Mutating a minibinder against a ribonuclease P protein

The target is the protein component of ribonuclease P from Helicobacter.

Target sequence: MQALKVDSLKNTQEFNLVYKNARRFSTPYFLLYLCKIDTLTQKLKTPNKKPLRQLNAILSRGAQAYLGLSVARKVGNAPKRNRYKRQMRAIFRDEVFRDYIAVFVPKAEMAQLEFSAFRALCLKALN

Starting binder: QSEIDFDFELNEEAEAIYAEFTQRVKETGSIKLTYEQMAANASEEQREIALFFFYPFKAAEEALQ

All structures and binding changes described here are computational predictions, not laboratory measurements.

The first mutant combines I4M and D7Y, and it underperforms the starting design by a wide margin in silico. In the original binder loop, Ile4 rests against target Ser70 and Ala72, while Asp7 touches target Ser8 and forms a salt bridge with Arg89. The mutant cannot be placed reliably on the target. Tyrosine cannot supply that salt bridge, a plausible cause, but the methionine may also contribute.

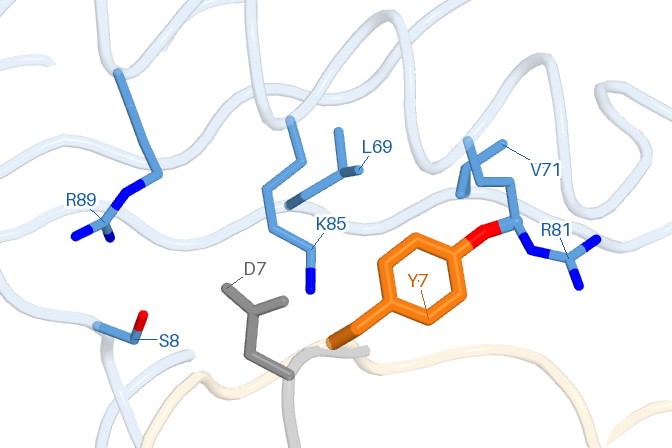
D7Y near target Ser8, Arg81, Lys85 and Arg89, with the old side chain gray, the new one orange and target residues blue. The close-ups each come from a single predicted structure, whose polar contacts are dashed; only those that persist from model to model count as bonds in the text.

F8L is predicted to be tolerated. Phe8, in the same binder loop, lies against target Lys10, Asn11, Thr12 and Phe15. Leucine keeps all of these except Thr12, which suggests that a sizeable aliphatic group can stand in for the ring. With no clear gain, the starting design remains the current lead.

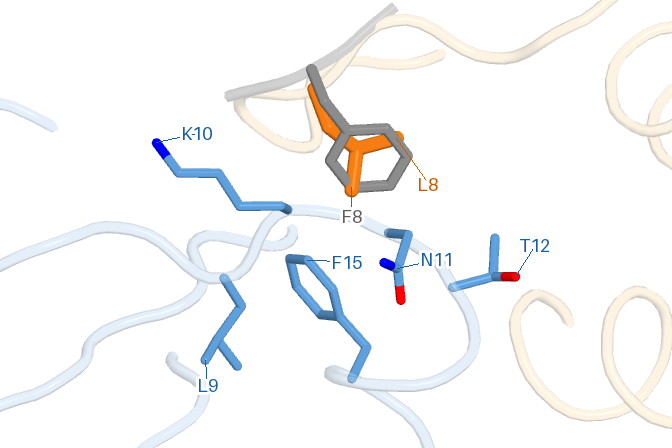
F8L beside target Lys10, Asn11, Thr12 and Phe15.

F8T is predicted to bind far more weakly. The contacts of binder Phe8 give way to a complex with no dependable arrangement. Threonine is shorter and more polar than phenylalanine or leucine, and probably cannot cover the surface around target Phe15.

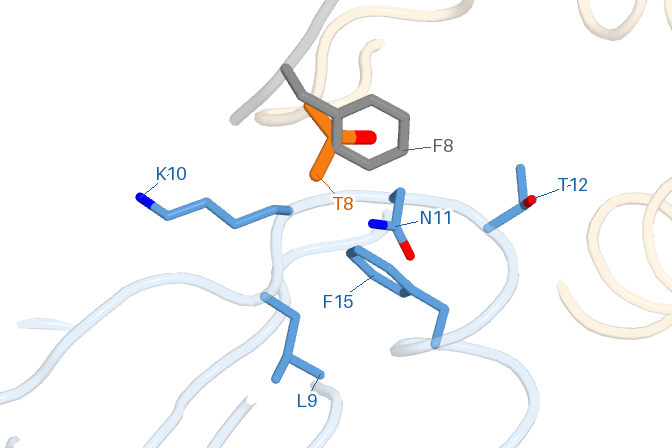
F8T with target residues Leu9 to Thr12 and Phe15.

Y55I, in the binder's third helix, comes out level in the prediction. Tyr55 leans on target Tyr19; isoleucine keeps that contact and also reaches Tyr33 and Val105. Elsewhere, the salt bridge from binder Glu44 to target Lys50 and some loop packing disappear. Gains and losses may cancel, and the mutation is not kept.

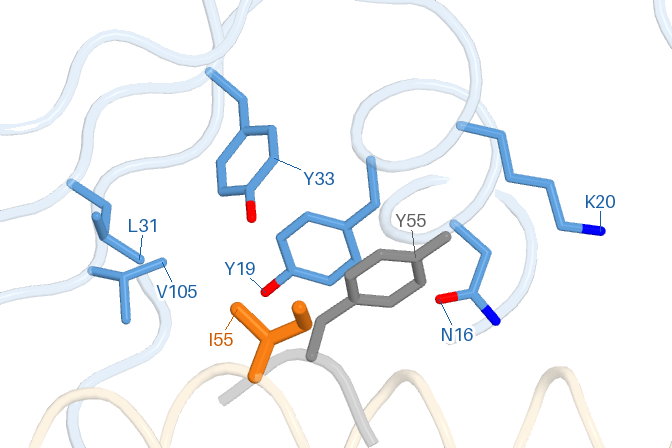
Y55I among target Tyr19, Tyr33 and Val105.

The pair P56E and A60E, also in the third helix, is predicted to bind much more tightly. Pro56 only grazes target Tyr19 and Ser70, whereas Glu56 hydrogen bonds to both and lies against the Tyr19 side chain. Position 60 shifts its contact from target Lys74 to Ala72. The new hydrogen bonds, relief of a proline within a helix, and added negative charge facing a basic target could all help, although the two mutations cannot be judged separately. This mutant becomes the current lead.

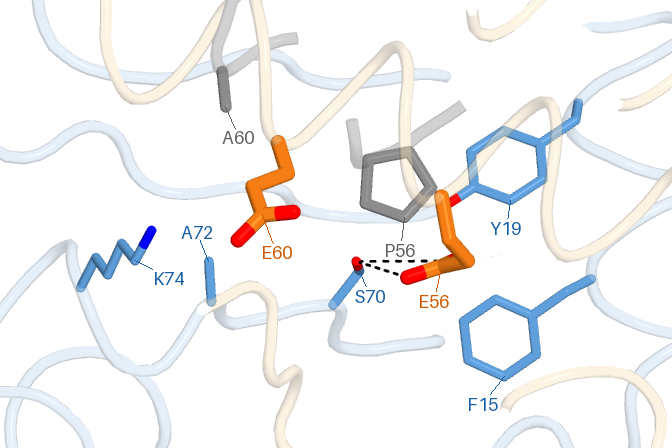
P56E and A60E with target Tyr19, Ser70, Ala72 and Lys74.

Combining F8D with L64V comes out far behind the current lead in the prediction. Binder Phe8 covers the patch at target Phe15, and Leu64 touches target Lys74; after mutation, no trustworthy binding mode emerges. A small, charged aspartate at position 8 is the likelier culprit, given the threonine result, but the valine is not tested alone.

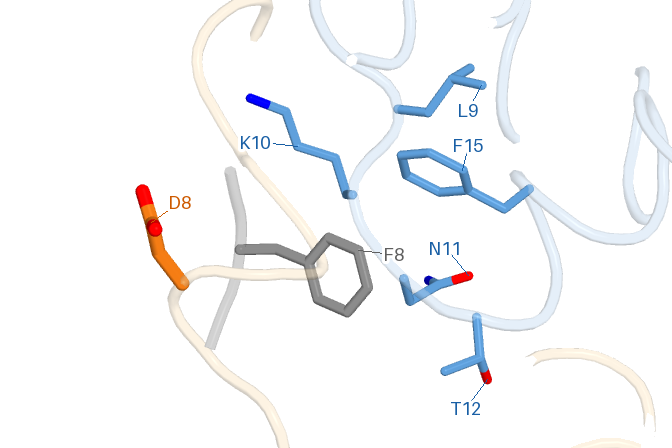
F8D overlaid on the earlier design's pose, near target Lys10, Thr12 and Phe15.

A63R is predicted to impair binding. Ala63, near the end of the binder's third helix, touches target Lys107 and makes a backbone hydrogen bond with Ala108. Arginine keeps the Lys107 contact but exchanges that bond for one to the backbone of Pro106, and binder Glu60 and Leu64 lose their packing. A long, positive side chain probably fits poorly beside this lysine-bearing loop.

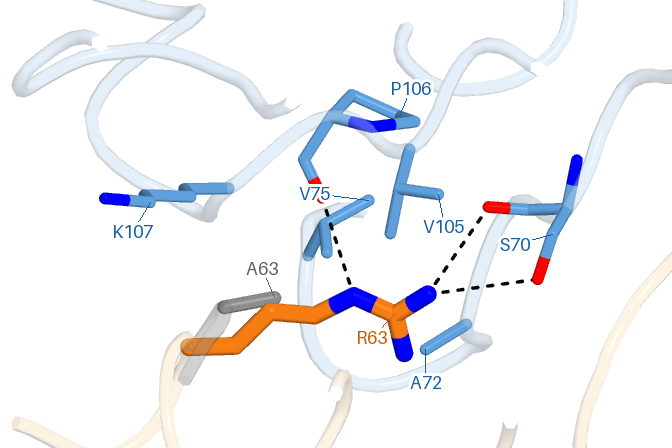
A63R beside target Val105, Pro106 and Lys107.

K32E outperforms the current lead in silico and takes its place. Neither lysine nor glutamate at this site in the binder's second helix touches the target consistently. Binder Ile4 and Phe6 gain some packing, but they do so in the A63R mutant too, so contacts offer little explanation. The charge reversal may improve long-range attraction to a target rich in lysine and arginine.

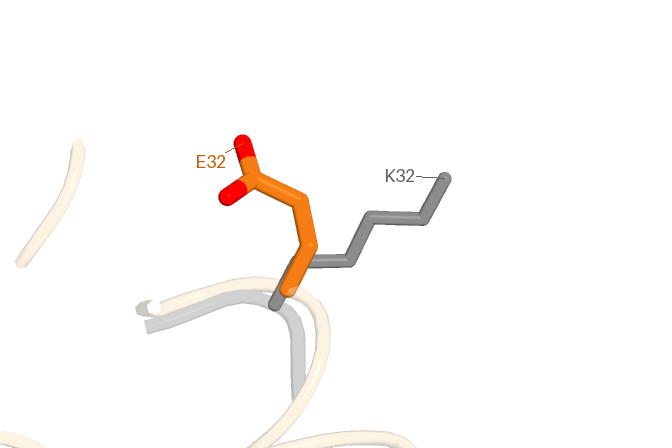
K32E, with no target residue near enough to be drawn.

F52L is predicted to be severely damaging. Phe52, in the binder's third helix, sits against target Thr12, Phe15 and Tyr19, and its backbone hydrogen bonds to Asn16. Leucine retains the same partners, so these alone do not explain the drop, although the salt bridge from binder Glu3 to target Arg73 and some loop packing are lost. A broad, flat ring probably fills this aromatic site better than a branched chain.

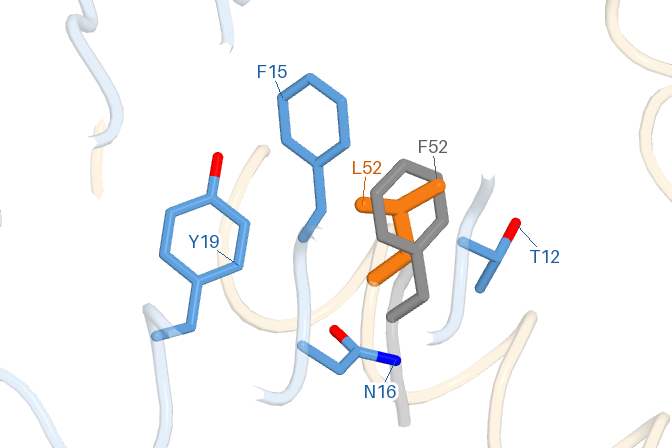
F52L against target Thr12, Phe15, Asn16 and Tyr19.

Together, Y55F and L64P are predicted to bind more weakly. Binder Phe55 keeps the tyrosine's contacts with target Tyr19 and Lys20, while position 64 moves from target Lys74 to Glu109. Binder Glu60 gains a salt bridge to Lys74, but Glu3 loses its own to Arg73. Proline may distort the end of the helix, though an effect of the missing hydroxyl cannot be excluded.

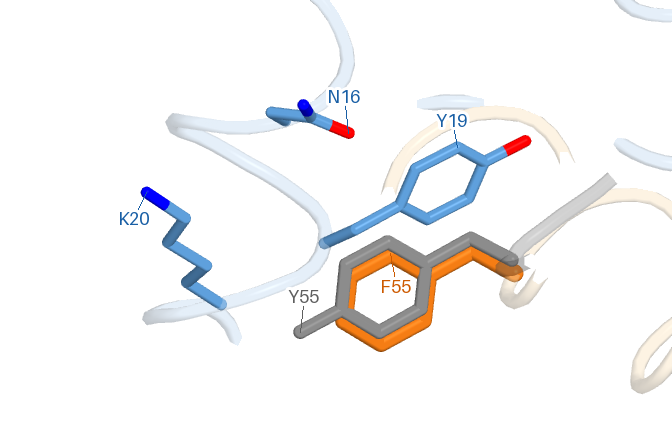
Y55F next to target Asn16, Tyr19 and Lys20.

A mutant carrying F8Y and L10Y underperforms heavily in silico. In the current lead, binder Phe8 is nestled against the target and Leu10 only brushes target Thr12; with both tyrosines, the binder's placement becomes uncertain. A hydroxyl at position 8 may be hard to accommodate, or the larger residue at position 10 may crowd the loop.

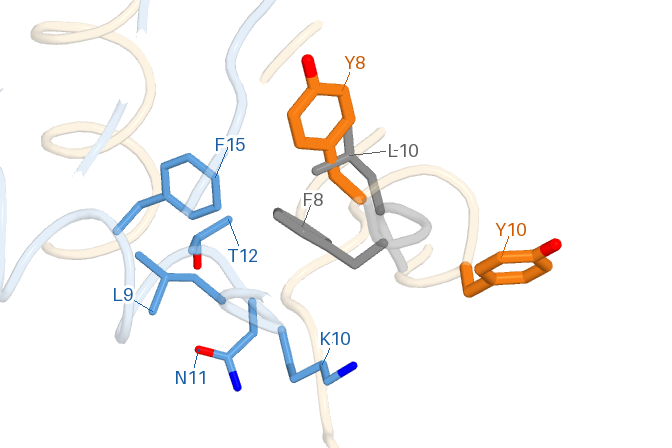
F8Y and L10Y overlaid on the earlier design's pose, near target Lys10, Thr12 and Phe15.

S2I is predicted to improve binding, and the mutant becomes the current lead. Serine and isoleucine at this position in the binder's N-terminal loop both make only glancing contact with target Arg73, and binder Asp7 loses its contact with target Ser8. The contacts do not account for the gain. Conceivably, the branched side chain favors an extended backbone next to Glu3, which pairs with the target's main chain.

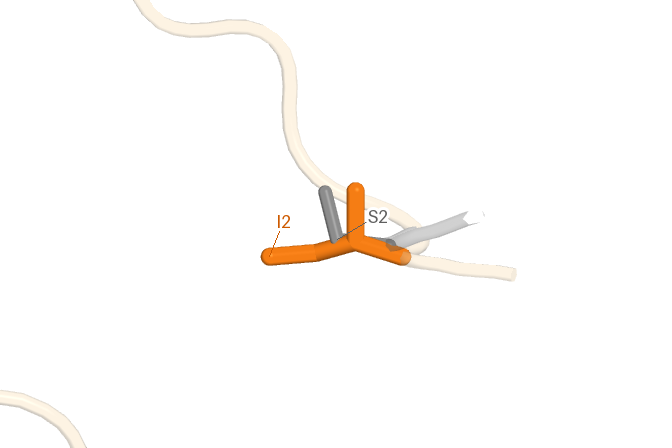
S2I, with no target residue close enough to appear.

With F52Q, the binder falls far behind in the prediction. Where binder Phe52 lies against target Thr12, Phe15 and Tyr19, polar glutamine yields no convincing complex. Taken with the leucine result, this suggests that the site needs the size and shape of the ring as well as its hydrophobicity.

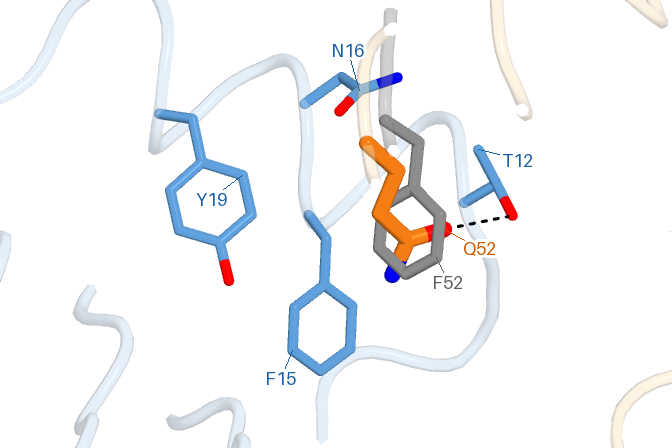
F52Q with target Thr12, Phe15, Asn16 and Tyr19.

D5E leaves predicted binding essentially unchanged and is not retained. Like Asp5, the glutamate in this binder loop forms salt bridges with target Arg81 and Lys85 and a backbone hydrogen bond with Val71. Neighboring Ile4 loses its packing, while binder Glu60 gains a hydrogen bond to target Ser70. Charge appears to matter more here than side-chain length.

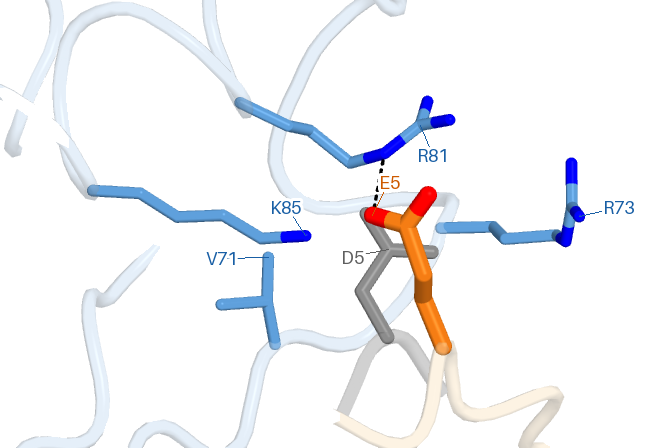
D5E near target Val71, Arg81 and Lys85.

L33A and F54H together are predicted to be tolerated, without a gain worth keeping. The positions lie in the binder's second and third helices, and neither has a lasting contact with the target before or after mutation, which probably explains the indifference.

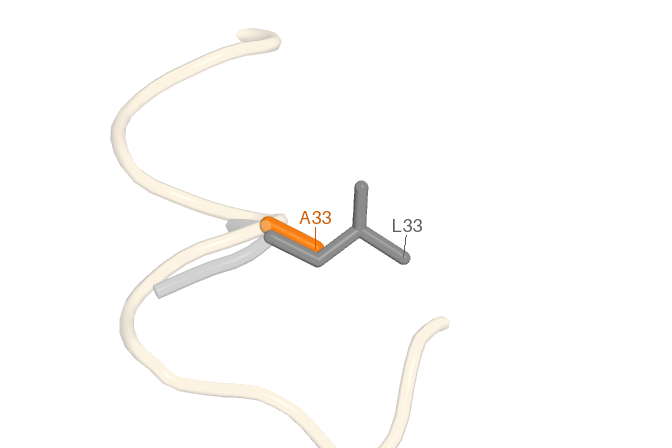
L33A, with no target residue within drawing range.

A50I neither outperforms nor underperforms the current lead in silico. Although it belongs to the binder helix that carries much of the interface, position 50 does not engage the target as alanine or as isoleucine. The extra hydrophobic bulk apparently finds no partner, and alanine stays.

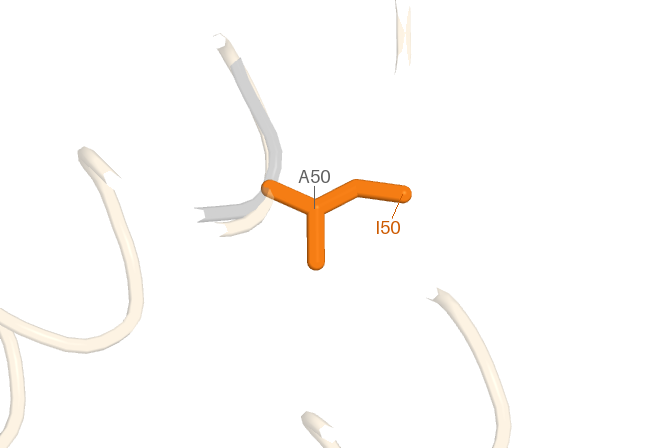
A50I, shown without target residues because none is close.

A14N with E15R, in the binder's first helix, comes out about even in the prediction and is set aside. Neither original residue contacts the target steadily. Asn14 just reaches target Thr12, Arg15 finds no partner, and binder Leu51 loses its contact with target Asn16. The added positive charge has no evident cost in this pair, so any benefit of an acidic surface may depend on location.

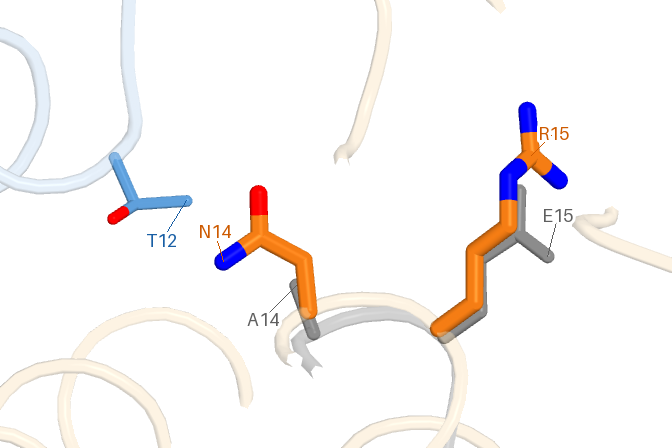
A14N and E15R with target Thr12.

F54H on its own is predicted to be neutral. As in the combination with L33A, neither ring at binder position 54 settles against the target, and the current lead stands.

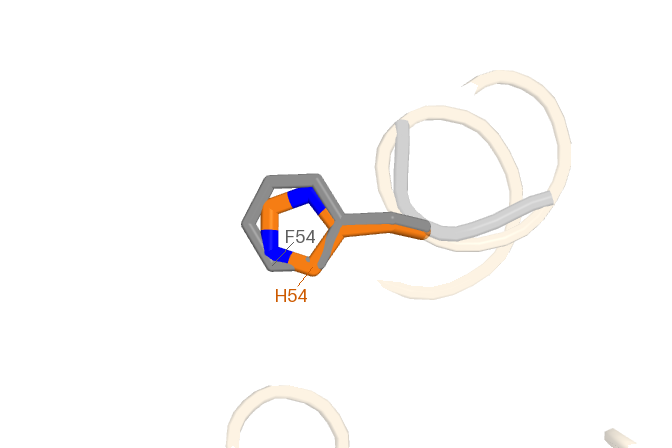
F54H, with no target residue nearby to draw.

The best design overall carries S2I, K32E, P56E and A60E. It is predicted to bind much more tightly than the starting design, with a confidently modelled interface.

Final binder: QIEIDFDFELNEEAEAIYAEFTQRVKETGSIELTYEQMAANASEEQREIALFFFYEFKAEEEALQ

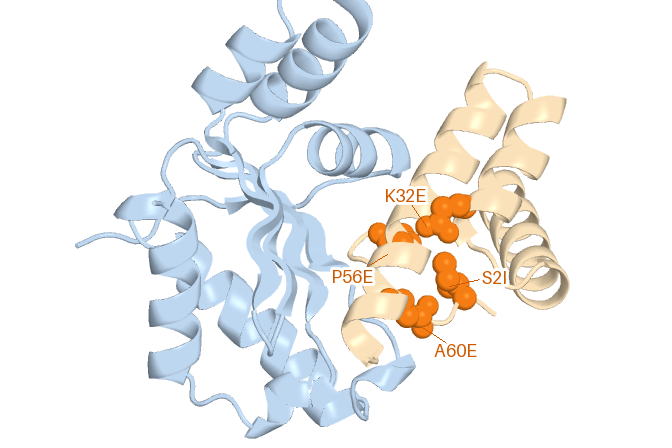
The final complex, with the target pale blue, the binder pale orange and side chains that differ from the start as orange spheres.

The predictions favor a binder with nonpolar anchors surrounded by acidic residues. Binder position 52 needs phenylalanine, among the residues tried, against target Phe15 and Tyr19. Position 8 accepts phenylalanine or leucine, and position 55 tyrosine or isoleucine. In the binder loop, Glu3 and Asp5 pair with the target backbone, Ile4 and Phe6 add packing, and Glu3, Asp5 and Asp7 meet target Arg73, Arg81, Lys85 and Arg89; glutamate also serves at position 5. Along the third helix, Glu44, Glu48 and Glu62 form further salt bridges. Glu56, which hydrogen bonds to target Tyr19 and Ser70, is favored together with Glu60. Glu32 and Ile2 also help in the predictions, for reasons the contacts leave unclear.

The predictions disfavor leucine or glutamine at binder position 52, a small polar residue at position 8, and arginine in place of Ala63. Removing the charge at position 7, and placing tyrosine at position 8 or proline at position 64, also look risky, though each is seen only alongside another mutation. The substitutions tried at positions 14, 15, 33, 50 and 54 offer no predicted gain.